# Side-chain replacements in a minibinder against EspC

The target is the excreted virulence factor EspC from Actinomycetes.

Target sequence: MDGSADFLGTQGNYSLIRSAGRRFPGLLIQGDTLSILVSDLREVGELLETADIEEARSAASELLTEFAAMQASYEVMMKEAGIKLPYAKNP

Starting binder: SEEDLSEFGLTVRSRREGDEYVYEMIFYERDAVEIALEVLKNLPLDPAKVGIEVIEESPDRLIIIMRLLTPTAFKFFMRKIKRGYRRRKRRR

Predicted starting complex, target first:
Amino acid sequence: MDGSADFLGTQGNYSLIRSAGRRFPGLLIQGDTLSILVSDLREVGELLETADIEEARSAASELLTEFAAMQASYEVMMKEAGIKLPYAKNP
Amino acid sequence: SEEDLSEFGLTVRSRREGDEYVYEMIFYERDAVEIALEVLKNLPLDPAKVGIEVIEESPDRLIIIMRLLTPTAFKFFMRKIKRGYRRRKRRR
């Protein structure tokens, strides 16, 4: 029974978890969501390989939107848990 | 709600049922059906295990029903459909 975790909140498909021994909470991502993210990144590479630059740029932008939504969820849950972010917000 | 995406040969109906988002997608053109089936074939997910039902009625009519806890898989699927359609149109 190595390590335990505190459940600190949920928003949508994401949970805020603090693993034993960690100072700041992490984001719990479901395995199917992770698989989709990997597939989206792979597609960017495939589009670049075929020189379809317009679609590659679009795919990269869509992937960034996905990560930004994940980060926004993390930040909402951190605020609700009363925990300061472990990073500075940059533009 | 209901949205007709005629440039993609597709109608999408969406609703909430309890904790689930339900998306019903009706592909009504041969190109749209072919693209949708190709996207399904290459999904990084097992459709049956993630709440996706596929009804193949004819070469120009396909119905996909998704019952999801979040919109994630639906949004992923739609991105692939639209990209597939744009790429196919450019080859013609």
């Amino acid at each position: 029974m190595d390590g335990s975790a505190d459940f600190l909140g949920t928003q949508g498909n994401y949970s805020l978890i603090r693993s034993a021994g960690r100072r700041f909470p992490g984001l719990l991502i479901q395995g199917d969501t992770l698989s989709i993210l990997v597939s989206d990144l792979r597609e960017v590479g495939e589009l670049l390989e075929t020189a379809d630059i317009e679609e590659a740029r679009s795919a990269a932008s869509e992937l960034l939107t996905e990560f930004a939504a994940m980060q926004a969820s993390y930040e909402v849950m951190m605020k609700e848990a009363g925990i300061k972010l472990p990073y500075a917000k940059n533009p | 709600s209901e949205e007709d995406l005629s440039e993609f040969g597709l109608t999408v109906r969406s609703r909430r049922e309890g904790d689930e988002y339900v998306y019903e997608m009706i592909f009504y053109e041969r190109d749209a059906v072919e693209i949708a089936l190709e996207v399904l074939k290459n999904l990084p997910l097992d459709p049956a295990k993630v709440g996706i039902e596929v009804i193949e009625e004819s070469p120009d009519r396909l119905i996909i029903i998704m019952r999801l806890l979040t919109p994630t898989a639906f949004k992923f699927f739609m991105r692939k459909i639209k990209r597939g359609y744009r790429r196919r149109k450019r080859r013609r």

Nothing here has been measured: the structures and all effects on binding are computed predictions.

## Thr70 to Tyr and Thr72 to Gln

With Thr70 changed to Tyr and Thr72 to Gln, the binder is predicted to outperform the starting design. Thr70, in a binder loop, rests against the target's Asn13. The larger tyrosine keeps that contact, extends over target Gly12 and hydrogen bonds to its backbone. Position 72, in the binder's second helix, stays peripheral: threonine grazes target Thr33 and Ile36, while glutamine grazes Asn13, Tyr14 and Ile36. Binder Pro44 also gains a contact with target Ser35.

The tyrosine's reach may help, but the replacements arrive together, so neither can take the credit. This mutant becomes the working design.

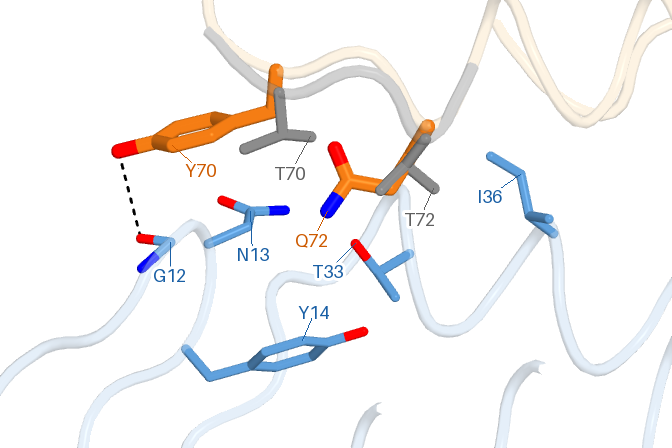
Thr70 to Tyr and Thr72 to Gln, with old side chains in gray, new ones in orange, and target Gly12, Asn13, Tyr14, Thr33 and Ile36 in blue. In every panel, a dashed line is a polar contact in that particular model; the description keeps to bonds found in a majority of the models.

## Tyr70 to Gln, Gln72 to Lys, Phe76 to Met and Arg79 to Gln

If I had to sum up the prediction for Tyr70 to Gln, Gln72 to Lys, Phe76 to Met and Arg79 to Gln, it would be far worse. The mutant cannot be placed reliably on the target, so we can only reason from what is removed. In the working design's second helix, Phe76 lies against target Ile36, Ser39 and Asp40, and Arg79 forms salt bridges with target Asp40, Glu62 and Glu66. Losing a flat ring and that charge, along with the tyrosine, plausibly weakens neighboring patches at once. The working design stays.

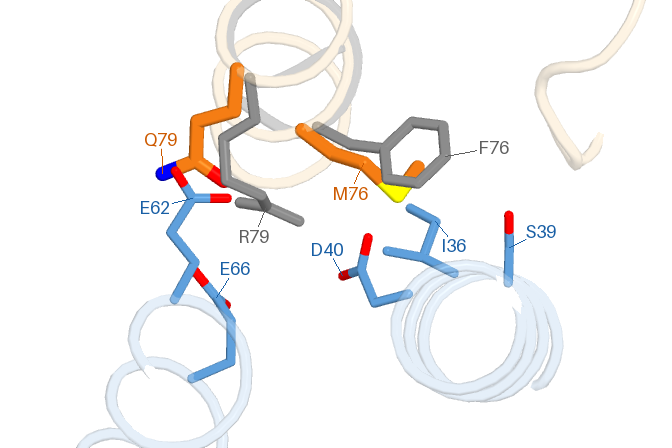
Arg79 to Gln and Phe76 to Met, laid onto the earlier design's pose, with target Ile36, Ser39, Asp40, Glu62 and Glu66.

## Pro44 to Asp and Tyr70 to Leu

For the mutant with Pro44 to Asp and Tyr70 to Leu, predicted affinity falls steeply, and no trustworthy pose emerges. Pro44 sits in a binder loop, nestled against target Ser35, Ile36 and Ser39, with a hydrogen bond from its backbone to Ser35. Aspartate would loosen the loop and put a charge where a compact, nonpolar ring fits, while leucine's side chain cannot hydrogen bond as tyrosine's does. Either could be responsible, and neither is kept.

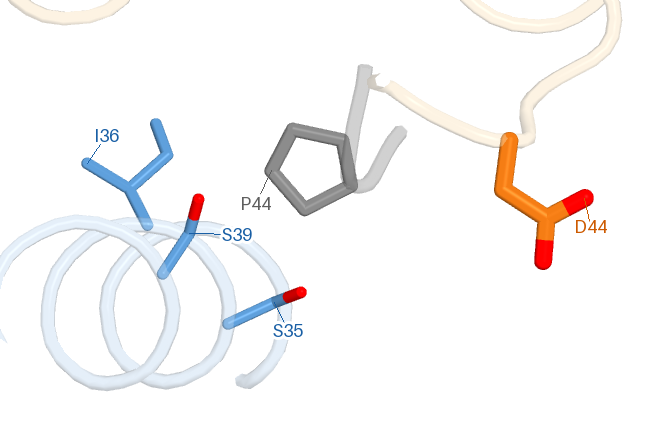
Pro44 to Asp, laid onto the earlier design's pose, with target Ser35, Ile36 and Ser39.

## Pro44 to Arg

With Pro44 to Arg alone, the binder is predicted to underperform the working design. Arginine finds no lasting partner in place of the proline's contacts with target Ser35, Ile36 and Ser39. Its binder neighbor Leu45 also loses its hold on target Asp32 and Ile36. I infer that proline both supplies a contact surface and shapes the loop so that the next residue reaches the target. Pro44 stays.

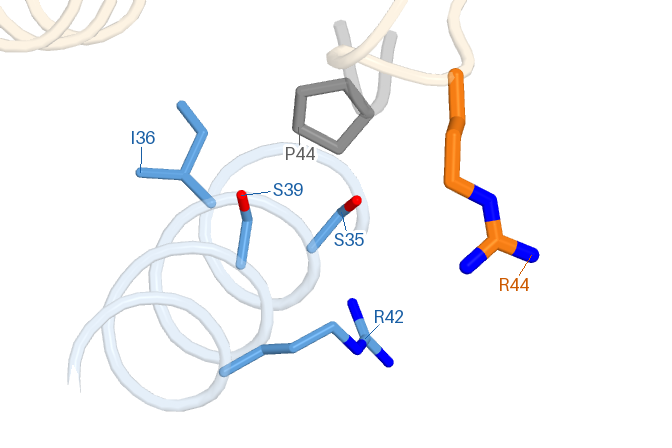
Pro44 to Arg, with target Ser35, Ile36, Ser39 and Arg42.

## Phe8 to Tyr, Pro59 to Glu, Tyr70 to Thr and Gln72 to Thr

In a word, the predicted effect of Phe8 to Tyr, Pro59 to Glu, Tyr70 to Thr and Gln72 to Thr is neutral. Binder loop positions 8 and 59 make no sustained target contact before or after. The restored Thr70 gives up target Gly12 but keeps Asn13, and Thr72 brushes target Asn13, Thr33 and Ile36.

So the hydrogen bond to Gly12 is dispensable, at least in this combination. The other replacements may offset its loss, though the contacts do not show how. The working design keeps Tyr70 and Gln72 and takes none of these changes.

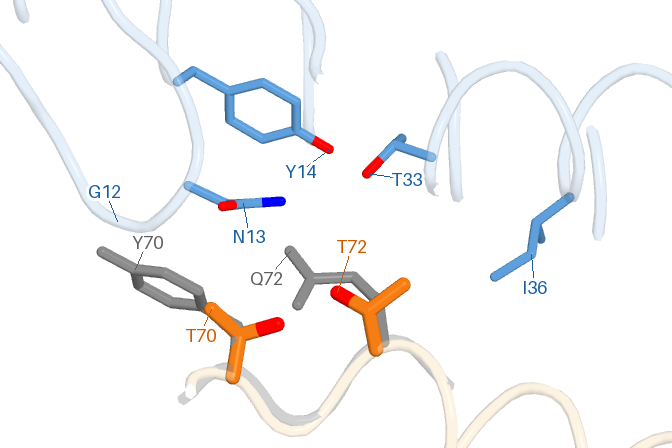
Gln72 to Thr and Tyr70 to Thr, with target Gly12, Asn13, Tyr14, Thr33 and Ile36.

## Pro44 to Met and Ala73 to Gly

With Pro44 to Met and Ala73 to Gly, modelled affinity drops far below that of the working design, and the binder's placement becomes uncertain. Methionine is nonpolar but lacks the rigidity of the proline that sits against target Ser35, Ile36 and Ser39. Binder Ala73 only skims target Ile36, yet glycine there could destabilize the second helix. Added flexibility at either site is a reasonable suspect, and the mutant is dropped.

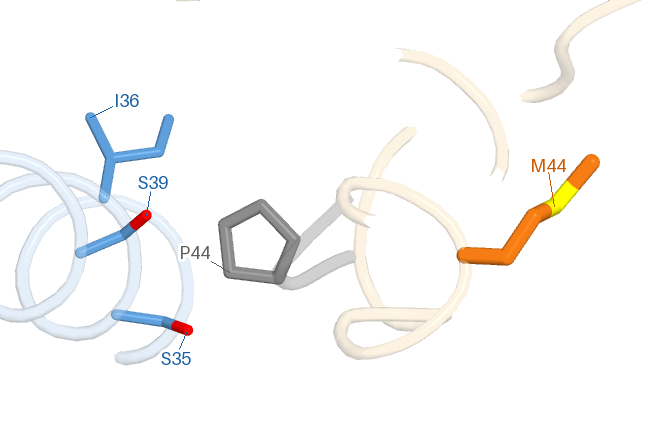
Pro44 to Met, laid onto the earlier design's pose, with target Ser35, Ile36 and Ser39.

## Tyr70 to His and Arg83 to Ile

Carrying Tyr70 to His and Arg83 to Ile, the binder is expected to underperform badly, with no dependable bound arrangement. In the working design, Arg83 projects from the second helix to form salt bridges with target Glu43, Glu55 and Glu62. It also hydrogen bonds to target Ser58 and lies along Leu47 and Ala59. Isoleucine offers hydrocarbon but none of that polar chemistry. I suspect this loss, although histidine may also disturb the contacts with target Gly12 and Asn13. Neither replacement is kept.

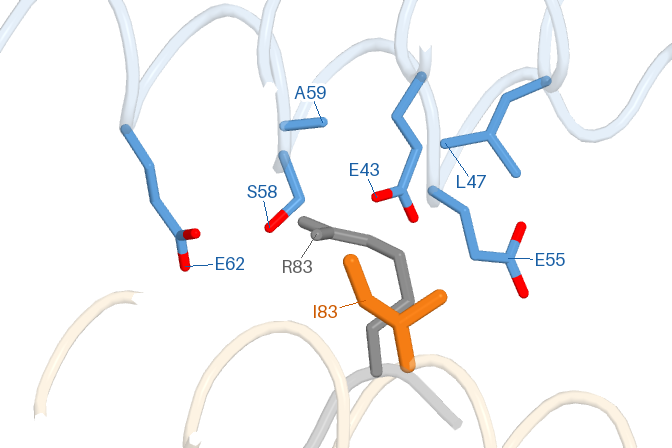
Arg83 to Ile, with target Glu43, Leu47, Glu55, Ser58, Ala59 and Glu62.

## Arg83 to Leu and Arg87 to Gln

My summary of the prediction for Arg83 to Leu with Arg87 to Gln is much worse. The mutant has no well-defined position on the target. Binder Arg87, one helical turn beyond Arg83, normally pairs with target Asp52 and leans on Leu47 and Glu55. Both replacements remove positive charge facing an acidic surface, which probably explains the decline. The arginines stay.

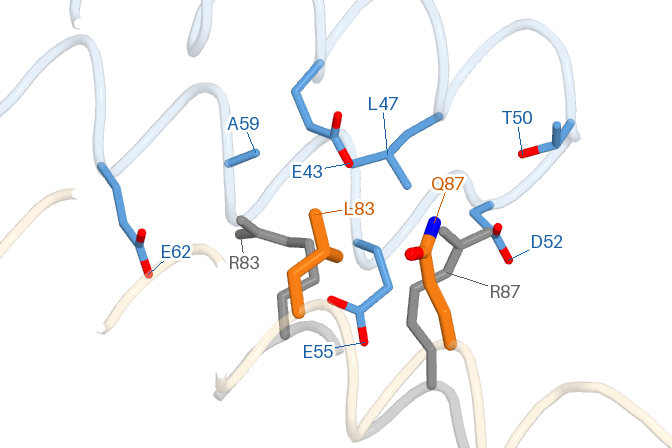
Arg83 to Leu and Arg87 to Gln, with target Glu43, Leu47, Thr50, Asp52, Glu55, Ala59 and Glu62.

## Lys80 to Arg

For the Lys80 to Arg mutant, predicted affinity rises relative to the working design. Lys80, in the second helix, lies against target Glu43 and forms a salt bridge with it. Arginine preserves this, adds a bridge to target Asp40, and hydrogen bonds to both the side chain and backbone of target Ser39.

The charge is unchanged, so the gain probably comes from geometry: the broad guanidinium group can engage more partners at once than lysine's amine. Arg80 joins the working design.

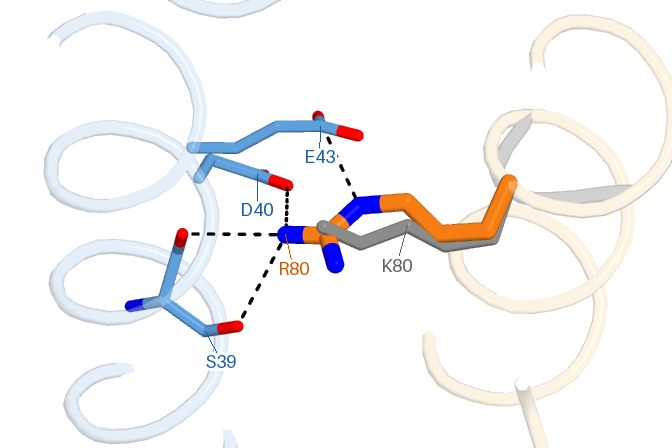
Lys80 to Arg, with target Ser39, Asp40 and Glu43.

## Arg83 to Thr

With only Arg83 changed to Thr, the binder is predicted to perform far below the working design, and it no longer docks convincingly. This isolates position 83. Threonine is polar, but short and uncharged, and presumably cannot bridge target Glu43, Glu55 and Glu62. The same missing charge and reach would account for the isoleucine and leucine mutants. Arg83 is retained.

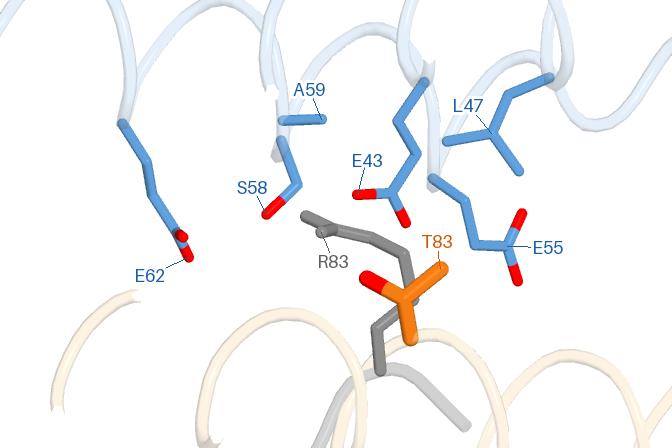
Arg83 to Thr, with target Glu43, Leu47, Glu55, Ser58, Ala59 and Glu62.

## Arg86 to Ala

Put briefly, Arg86 to Ala is computed to be far worse, leaving no credible complex to inspect. Arg86, also in the second helix, has just a salt bridge to target Glu55, which binder Arg83 engages too. It looks redundant, yet removing it is enough for a large loss. It may help balance the charge of the whole acidic patch, since its direct contact hardly explains an effect this size. The working design keeps it.

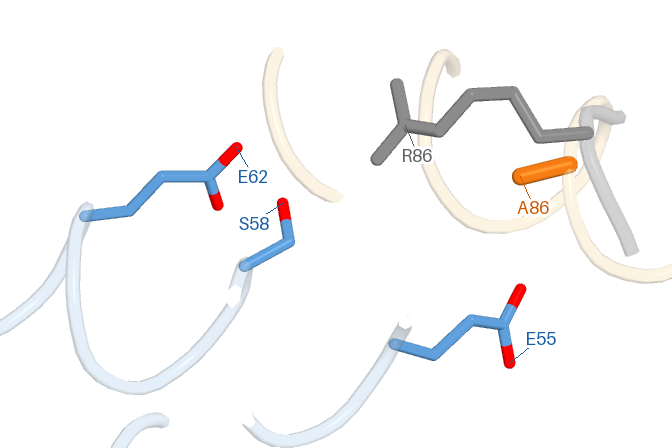
Arg86 to Ala, with target Glu55, Ser58 and Glu62.

## Leu10 to Ala, Arg30 to Pro and Leu40 to Tyr

For the combination of Leu10 to Ala, Arg30 to Pro and Leu40 to Tyr, modelled affinity goes up. Position 10 is in the binder's second strand, and 30 and 40 are in its first helix. None touches the target consistently, before or after, so the contacts do not explain the gain. An effect on the binder's own fold is possible. All three are carried forward.

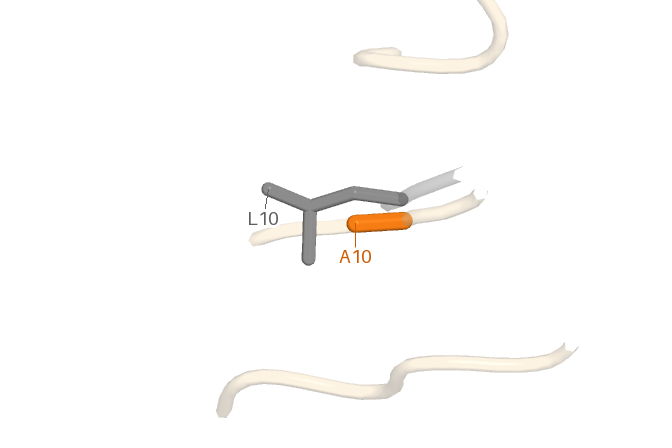
Leu10 to Ala, with no target residue close enough to be drawn.

## Pro44 to Glu and Ala73 to Leu

With Pro44 to Glu and Ala73 to Leu, the binder is expected to fall short of the working design. Both new side chains find partners: Glu44 forms a salt bridge with target Arg42, and Leu73 presses on target Ile36, which alanine only brushes. But the proline's contacts disappear, binder Leu45 leaves target Ile36, and binder Arg80 loses its bridge to target Asp40. The new interactions apparently do not repay those losses, and the mutant is set aside.

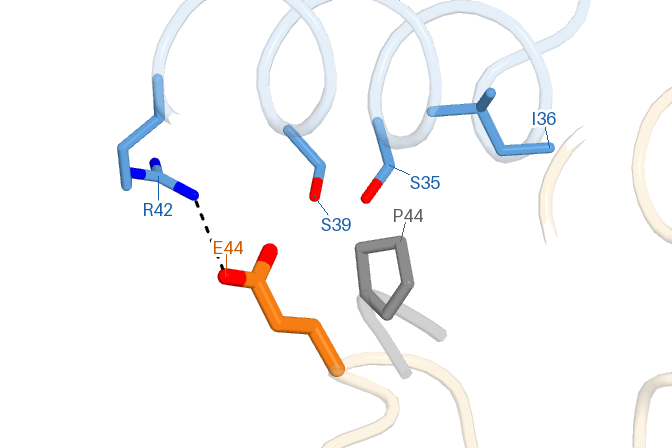
Pro44 to Glu, with target Ser35, Ile36, Ser39 and Arg42.

## Phe76 to Ile, Arg80 to Leu, Arg83 to Asp and Arg87 to Tyr

If I had to sum up Phe76 to Ile, Arg80 to Leu, Arg83 to Asp and Arg87 to Tyr, I would say far worse in predicted binding. No reliable pose remains. The second helix loses its ring against target Ile36 and arginines that pair with target Asp40, Glu43, Asp52, Glu55 and Glu62. Binder Asp83 would also face those glutamates with a like charge. Electrostatic mismatch is the likely cause, though individual contributions cannot be separated. Nothing is carried forward.

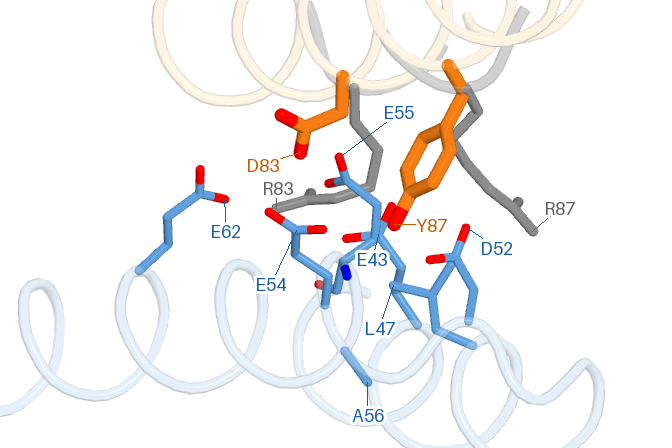
Arg83 to Asp and Arg87 to Tyr, laid onto the earlier design's pose, with target Glu43, Leu47, Asp52, Glu54, Glu55, Ala56 and Glu62.

## Val39 to Leu, Leu45 to Ile and Lys75 to Glu

For Val39 to Leu, Leu45 to Ile and Lys75 to Glu together, predicted affinity stays about level. Binder positions 39 and 75, in the first and second helices, have no persistent target contact either way. In the loop, Ile45 keeps leucine's contact with target Ile36 and adds Asp32, while binder Gln72 gains hydrogen bonds to target Asn13, Tyr14 and Thr33. These extra contacts bring no net benefit, and the working design is unchanged.

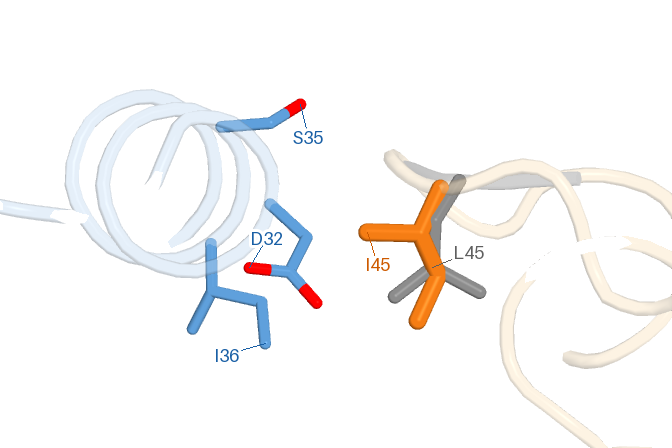
Leu45 to Ile, with target Asp32, Ser35 and Ile36.

## Ala48 to Glu, Val50 to Glu, Phe74 to Tyr and Arg88 to Leu

With Ala48 to Glu, Val50 to Glu, Phe74 to Tyr and Arg88 to Leu, the binder is predicted to outperform the working design. Loop position 48 and second-helix positions 74 and 88 make no regular target contact before or after. Val50, in the loop, grazes target Asp32; glutamate lies against it, bringing like charges together, which is ordinarily unfavorable.

Meanwhile, binder Gln72 settles against target Thr33 and Ile36 and hydrogen bonds to Thr33. That may help, but the same bond appears in the preceding neutral mutant, so the gain is not clearly explained. All four replacements are kept.

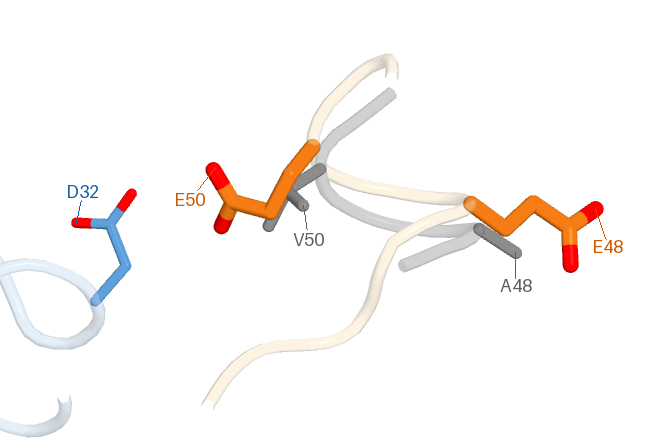
Val50 to Glu and Ala48 to Glu, with target Asp32.

## The final design

That last mutant is the best overall, with far better predicted binding than the start. It carries Ala10, Pro30, Tyr40, Glu48, Glu50, Tyr70, Gln72, Tyr74, Arg80 and Leu88.

Final binder: SEEDLSEFGATVRSRREGDEYVYEMIFYEPDAVEIALEVYKNLPLDPEKEGIEVIEESPDRLIIIMRLLYPQAYKFFMRRIKRGYRRLKRRR

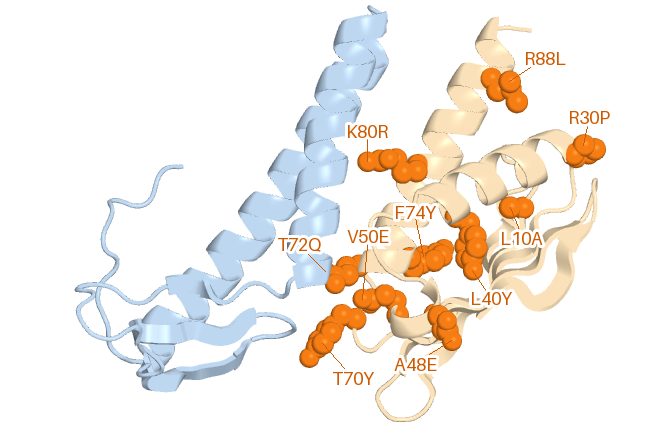
The whole final complex, with the target in pale blue, the binder in pale orange and side chains that differ from the start as orange spheres.

## What EspC wants from a binder

The predictions favor a helix that presents arginines to the target's acidic surface. Binder Arg79 and Arg80 between them cover target Asp40, Glu43, Glu62 and Glu66, and binder Arg83 reaches among Glu43, Glu55 and Glu62. Binder Arg86, Arg87 and Arg90 cover target Asp52 and Glu55. Single replacements support arginine at 80, 83 and 86; the evidence at 79 and 87 comes from combined changes, and 90 is untested. Placement seems to matter more than net charge, since improved mutants shed arginines that lack target contacts.

Beside this charged face, the favored designs surround target Ile36 with a rigid Pro44, an aliphatic residue at 45 and an aromatic Phe76, although that ring is never tested alone. Tyr70 and Gln72 suit the polar edge around target Gly12, Asn13 and Thr33, but threonines do as well in one combination.

The predictions argue against neutral or acidic replacements for the interface arginines, and against giving up Pro44, even for a new salt bridge.